User: The target is eL38, a protein of the large ribosomal subunit from Bilateria, with this sequence: MPKQITGIKDFLEKTKRKDAKSVVIKKNKDNTKFRVRTARTLYTLVIEDPTKAEMIKRSLPENIEVSEK

The binder is a nanobody that starts as: QVQLQESGGGLVQAGGSLRLSCAASGRTSRIRIIGWFRQAPGKEREFVATVDTKEGSTVYADFVKGRFTLSRDNAKNMVYLQMNSLKPEDTAVYYCGAVRLRISTPSASLFNYWGQGTQVTVSS

A model of the two together, with the target as the first chain:
Amino acid sequence: MPKQITGIKDFLEKTKRKDAKSVVIKKNKDNTKFRVRTARTLYTLVIEDPTKAEMIKRSLPENIEVSEK
Amino acid sequence: QVQLQESGGGLVQAGGSLRLSCAASGRTSRIRIIGWFRQAPGKEREFVATVDTKEGSTVYADFVKGRFTLSRDNAKNMVYLQMNSLKPEDTAVYYCGAVRLRISTPSASLFNYWGQGTQVTVSS
Repeated sequence: MPKQITGIKDFLEKTKRKDAKSVVIKKNKDNTKFRVRTARTLYTLVIEDPTKAEMIKRSLPENIEVSEK
Repeated sequence: QVQLQESGGGLVQAGGSLRLSCAASGRTSRIRIIGWFRQAPGKEREFVATVDTKEGSTVYADFVKGRFTLSRDNAKNMVYLQMNSLKPEDTAVYYCGAVRLRISTPSASLFNYWGQGTQVTVSS
């Protein structure tokens, strides 16, 4: 089930879970969307500030599969 | 953190060969994916070839199959791109790029570290 969340720390904690499978990043005109797929849930974080979006990319855990559309 | 330095670019006739080198220094143990991109004037930076330093697998863009070979020397922290059968359309600045993340798409925006680039010019 998709869930939109707003907290950067909450999103990063989701990416560190044992059941976290992948992160997909999509840059749109006015924002960047980060989606982490876990066993049961797809969590979406929407970031309007491009500086914060770059910080999140650098904070992702090393072994989770990351892709960008 | 990580510094990348390209070398080996130059002017070559069509059908010729060049070998590009990328020297990595600094915190190189954190590099997960390393390889080559290229950029022609007015175009976006384009994936050429990468290697996963943990799994050892190499991926090539469709346009370079059979002509370019990526290799590395782990002891020297060097990555090489052997470019054969060069065409004028291969003319571009070639960049060495690296990232600490496991990535499944070779998108330039995911790479953390870049060299300054080396020019490759292929004359007809």

Where does it sit?

Reply: At a site near the target's C-terminus, spanning a helix (E54, K57 to S59), a loop (L60 to E65) and strand residues (I25, V66 to E68). Numbering is sequential along each chain, not an antibody scheme. All structures and binding effects here are model predictions, not experimental findings.

User: The first variant makes T105V and S109R in the binder's CDR3. What do they do?

Reply: T105 rests against target S67 and hydrogen-bonds to the E68 backbone, while S109 also hydrogen-bonds to E68. The pair is expected to hurt greatly. No reliable binding mode emerges. Valine lacks threonine's hydroxyl and arginine is much longer than serine, so either could upset the bonding around E68.

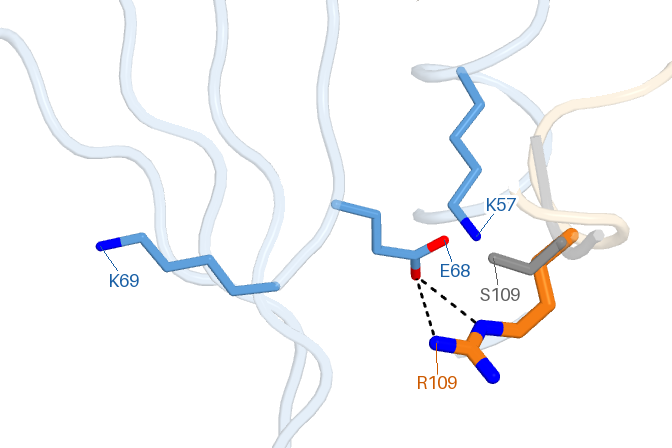
S109R near target K57, E68 and K69, with the old side chain gray, the new one orange and target residues blue. Only one of the repeated predictions is pictured each time, with dashes for its possible hydrogen bonds; the text counts only contacts that most of the models share.

User: What about S107G with N112G?

Reply: S107 lies against target E68 and hydrogen-bonds to it; N112 grazes R58. The predicted effect is negative. Neither glycine keeps a steady contact, and binder R30 loses its salt bridge to target E62. The added flexibility may loosen CDR3.

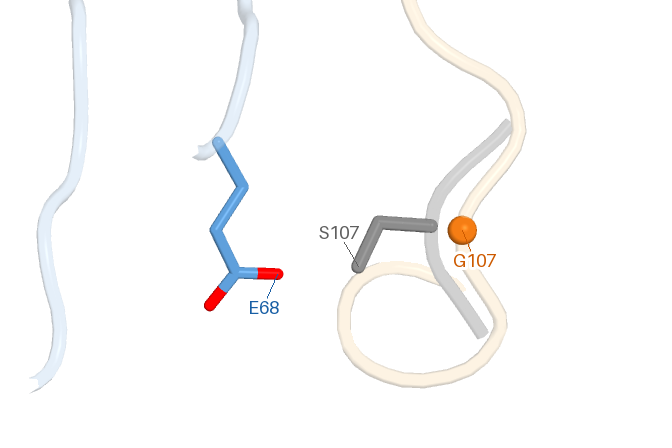
S107G beside target E68.

User: And R30I with I103F?

Reply: R30, in CDR1, forms that salt bridge with target E62, and I103 only brushes V66. These replacements are expected to hurt badly. The binder's placement becomes uncertain, perhaps through the lost charge, the added bulk or both.

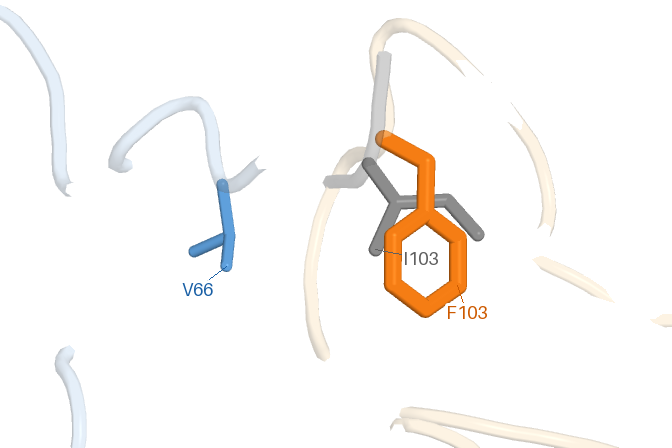
I103F beside target V66.

User: How does R102Q with L110F fare?

Reply: R102 makes backbone-to-backbone hydrogen bonds with target E62 and V66 and leans on N63 and E65. L110 sits against V66 and E68. The predicted effect is strongly negative, leaving no dependable complex. Glutamine could keep the backbone bonds, so the trouble may be lost charge near the glutamates, or crowding by phenylalanine.

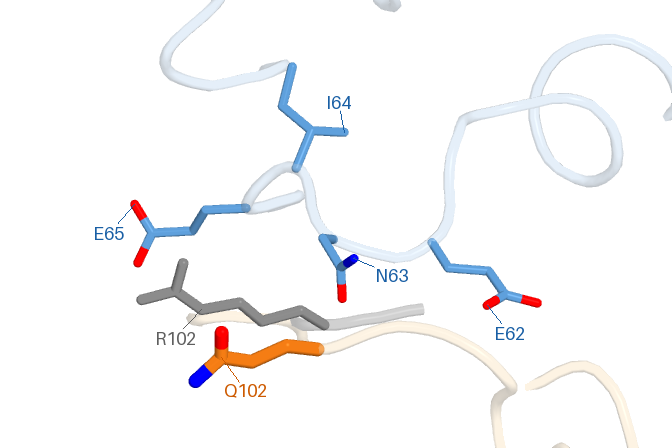
R102Q near target E62, N63, I64 and E65, with the variant overlaid on the earlier design's pose.

User: Suppose the binder gets R32A and L101K.

Reply: R32, in CDR1, has only a glancing contact with target N63, while L101 nestles against L60. This variant is expected to hurt severely. The model cannot place it with confidence. A charged lysine may suit that nonpolar contact poorly, though R32A could contribute.

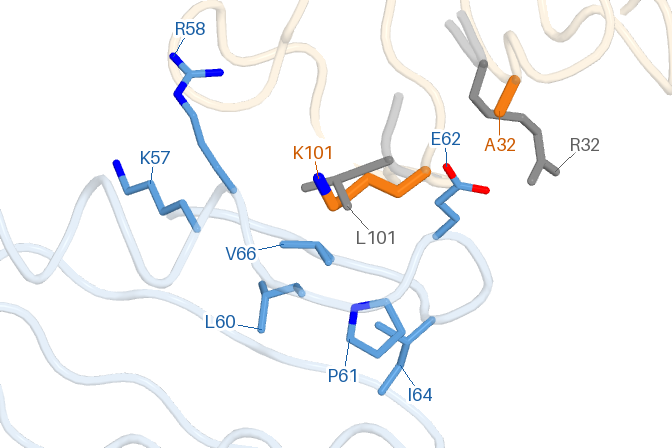
L101K and R32A, with nearby target residues including K57, L60, E62 and V66.

User: What happens with R100H and S107N?

Reply: R100 hydrogen-bonds to the backbone of target R58 and L60, and S107 to E68. Together the replacements are expected to hurt. H100 now lies against E62 and N107 against E68, without those bonds. Histidine is probably too short to reach the backbone at the helix end, but the effects are not separated.

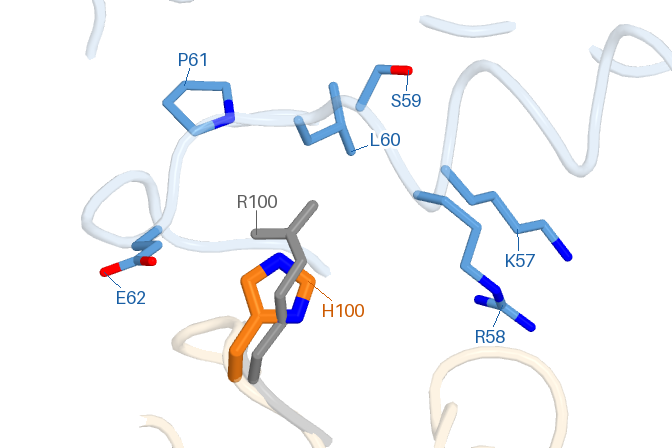
R100H near target R58, L60 and E62.

User: And S104T with L110S?

Reply: S104 touches target E65 and pairs its backbone with V66, while L110 covers V66 and E68. The predicted effect is large and negative. No convincing arrangement is found. Threonine generally suits strand-like pairing, so losing leucine's nonpolar surface is the likelier cause.

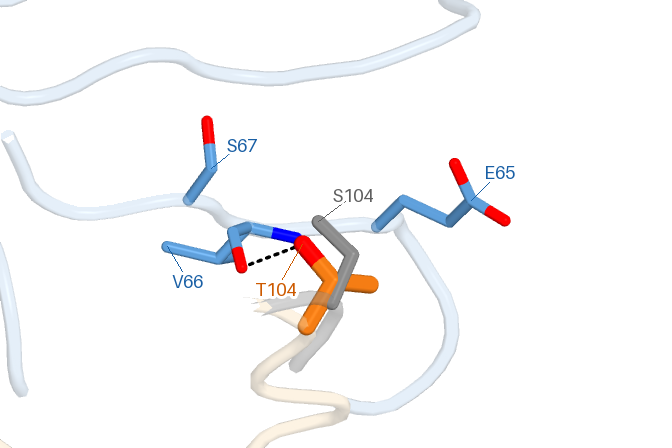
S104T beside target E65, V66 and S67.

User: What do L101N and S109H do?

Reply: They replace the leucine against target L60 and the serine bonded to E68. The predicted effect is negative. N101 hydrogen-bonds to the backbone of P61 and I64 and touches V66. H109 bonds to and rests on E68, adding a backbone hydrogen bond with K57, and binder R100 gains a salt bridge to E62.

However, binder R102 loses its backbone bond to target E62, while S104 and T105 slip off E65 and S67. The new bonds seem to cost CDR3 its fit along the strand.

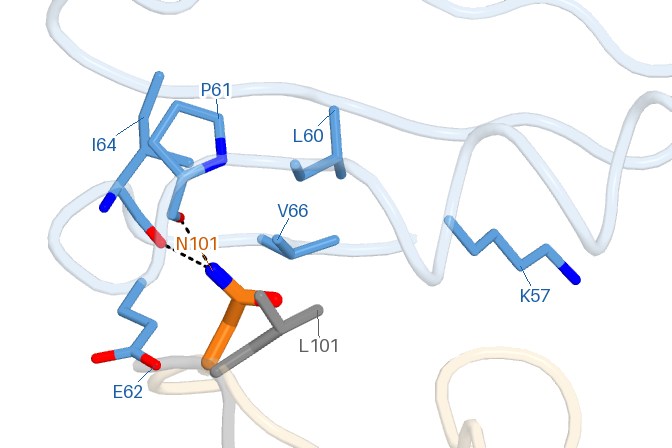
L101N near target L60, P61, I64 and V66.

User: How about I103L with T105L?

Reply: I103 skims target V66; T105 contacts S67 and bonds to the E68 backbone. This pair is expected to hurt a great deal. L103 settles against V66, binder R32 bonds to N63, and L110 reaches K57, but L105 has no lasting contact. Losing threonine's hold on the strand plausibly outweighs those gains.

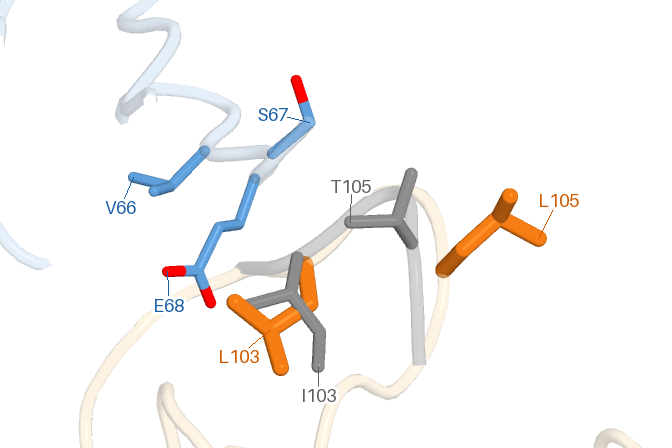
T105L and I103L beside target V66, S67 and E68.

User: And R30S with L101F?

Reply: R30 supplies the salt bridge to target E62, and L101 meets L60. The variant is expected to hurt. F101 spreads across L60, E62 and V66, and new hydrogen bonds join binder R32 to N63, the R102 backbone to that of I64, and N112 to R58 through backbone. S30 makes no steady contact, so the missing salt bridge may matter more than these additions.

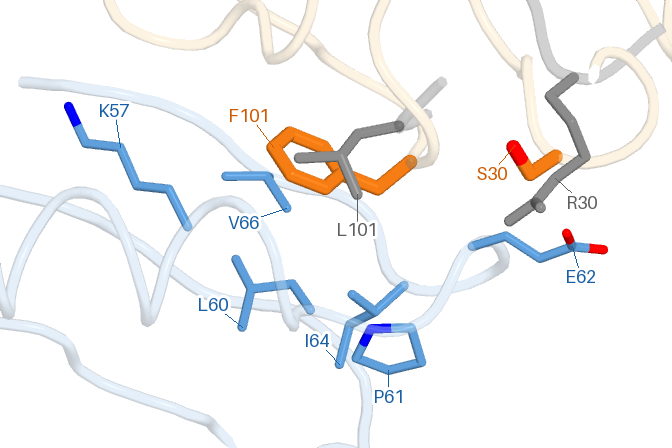
L101F and R30S, with nearby target residues including L60, E62 and V66.

User: What comes of R100I and I103W?

Reply: R100 bonds to the backbone of target R58 and L60, while I103 hardly reaches V66. The predicted effect is sharply negative. The binder finds no well-defined position. Isoleucine's side chain cannot donate hydrogen bonds, and tryptophan may be too large here.

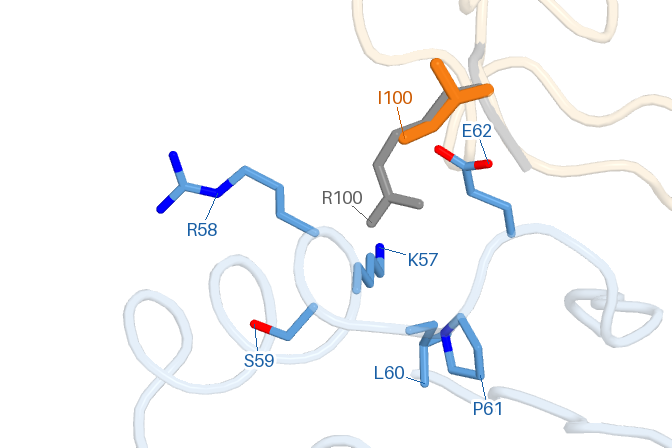
R100I near target R58, L60 and E62, with the variant overlaid on the earlier design's pose.

User: What about R30K with S104T?

Reply: R30 pairs with the charge of target E62, and S104 touches E65 while bonding backbone-to-backbone with V66. The combination is expected to help, and becomes the baseline. K30 and T104 preserve those contacts, while binder R32 gains a hydrogen bond to N63 and R102 a salt bridge to E65.

Lysine keeps the positive charge, and branched threonine may steady the extended backbone, though neither can be credited alone. The result also points toward L110S as the problem in the earlier S104T variant.

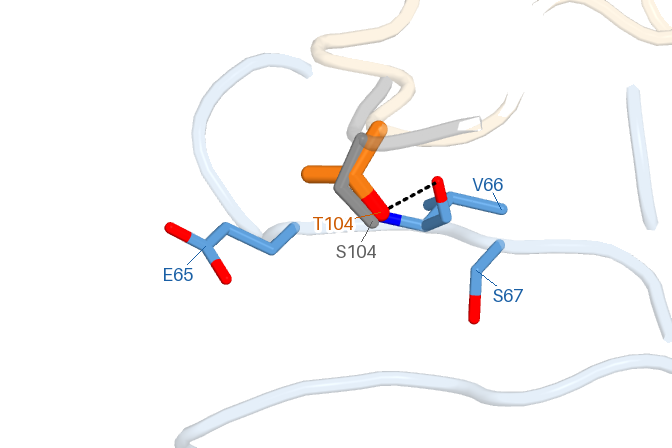
S104T beside target E65, V66 and S67.

User: With K30 and T104 carried forward, what do L110Y and N112S do?

Reply: In this baseline, L110 lies against target K57 and E68, and N112 just brushes R58. The predicted effect is heavily negative, with no trustworthy docking. Given the phenylalanine and serine variants, position 110 may need a medium-sized aliphatic side chain, although each came with another replacement.

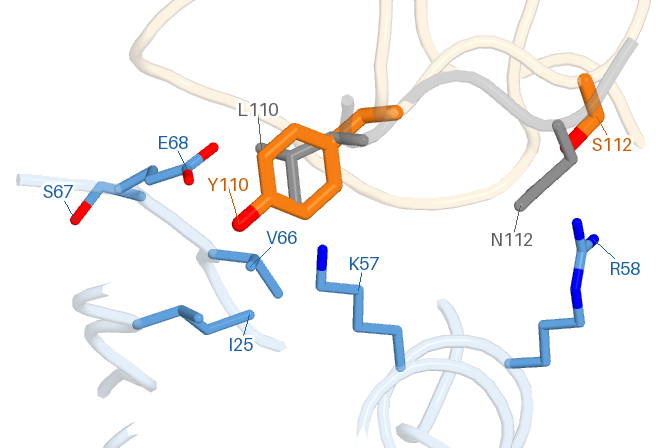
L110Y and N112S, with nearby target residues including K57, R58, V66 and E68.

User: And L101N with S107M?

Reply: L101 still rests on target L60, and S107 touches and bonds to E68. These are expected to hurt substantially. The complex is left unresolved. The earlier L101N variant did retain an interface, so methionine beside charged E68 may add to the cost, though the baseline differs too.

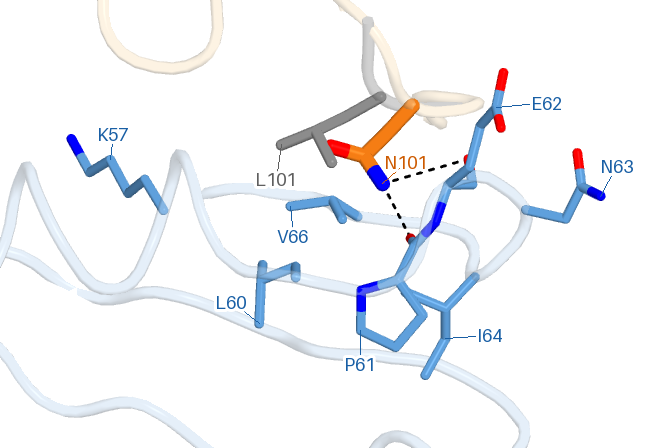
L101N near target L60, P61, I64 and V66.

User: How do R100K and S109Q fare?

Reply: R100 only grazes target R58 and E62 in this baseline, while S109 hydrogen-bonds to E68. The predicted effect is strongly negative. K100 just skims E62, and Q109 rests on E68 without the bond. That loss may contribute, but the contacts do not fully explain so large a drop.

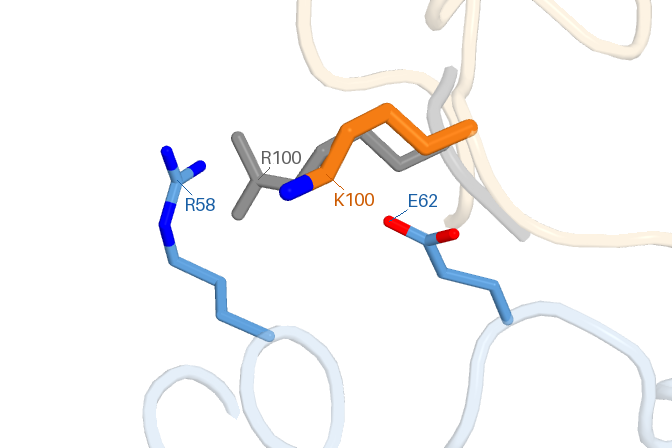
R100K near target R58 and E62.

User: What about K30L with L101W?

Reply: K30 holds the salt bridge to target E62, and L101 contacts L60. The pair is expected to hurt greatly. No credible binding mode remains. Leucine cannot pair with glutamate's charge, and tryptophan may crowd the target loop.

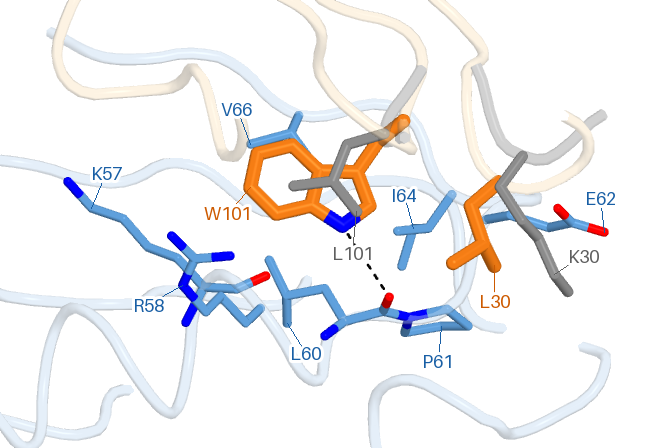
L101W and K30L, with nearby target residues including L60, P61, E62 and V66.

User: And S107N with Y113N?

Reply: S107 touches and hydrogen-bonds to target E68, whereas Y113, also in CDR3, has no steady target contact. The predicted effect is positive, so both replacements enter the baseline. N107 stays against E68 without the bond, N113 remains uninvolved, and binder R32 loses its bond to N63.

These contacts do not explain the gain, which might come from CDR3's own shape. The result does suggest that R100H was the liability in the earlier S107N variant.

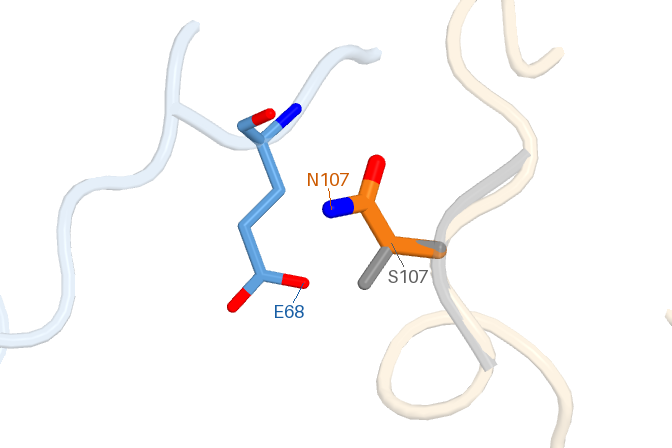
S107N beside target E68.

User: What do R100Y and S109E do?

Reply: Here R100 bonds to the backbone of target R58 and L60 and lies against E62, while S109 bonds to E68. This variant is expected to hurt badly. Its placement is unreliable. Tyrosine removes a positive charge near E62, and glutamate probably repels E68.

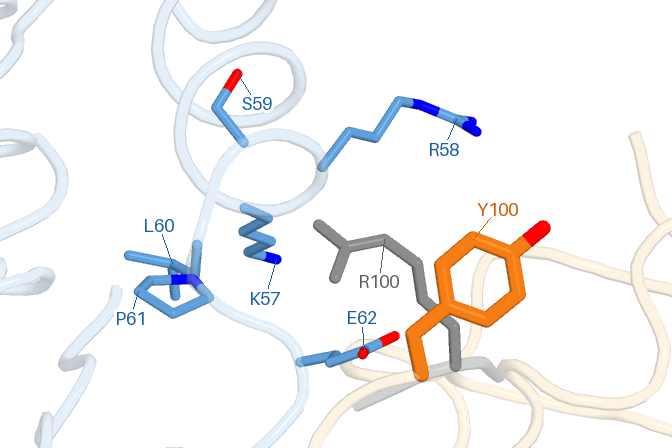
R100Y near target R58, L60 and E62.

User: Which design is best overall, and what does this target want?

Reply: The best carries R30K, S104T, S107N and Y113N. It is predicted to bind far better than the start, with moderate confidence in its interface. Its sequence is: QVQLQESGGGLVQAGGSLRLSCAASGRTSKIRIIGWFRQAPGKEREFVATVDTKEGSTVYADFVKGRFTLSRDNAKNMVYLQMNSLKPEDTAVYYCGAVRLRITTPNASLFNNWGQGTQVTVSS

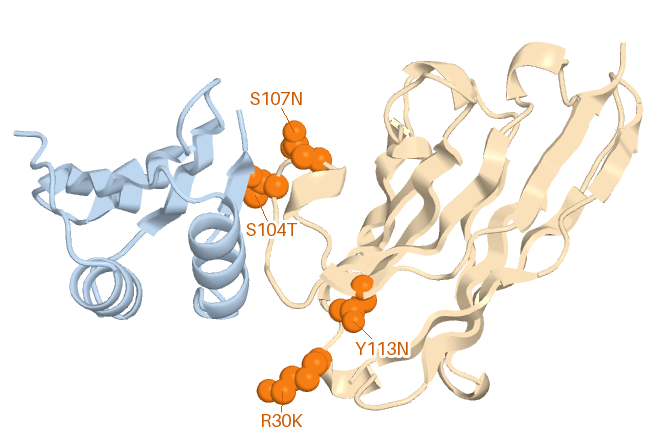
The final complex, with the target pale blue, the binder pale orange and side chains that differ from the start as orange spheres.

Reply: The predictions favor a CDR3 running along the target's loop and final strand, with binder R102 and T104 pairing through their backbones with V66, and T105 bonding to the E68 backbone. They favor positive side chains facing the glutamates: lysine or arginine at binder position 30 for E62, and arginine at 102 for E65. Arginine is also preferred at 100, where it can reach the backbone of target R58 and L60.

Leucine suits binder positions 101 and 110, against target L60 and E68 respectively. Small polar side chains suit the other positions around E68: serine at 109, and serine or asparagine at 107.

The predictions argue against removing those positive charges, placing an acid beside E68, putting aromatics at 101, 103 or 110, or making 105 nonpolar. Extra contacts alone do not ensure a gain. Because every variant pairs replacements, these preferences for individual positions remain inferences.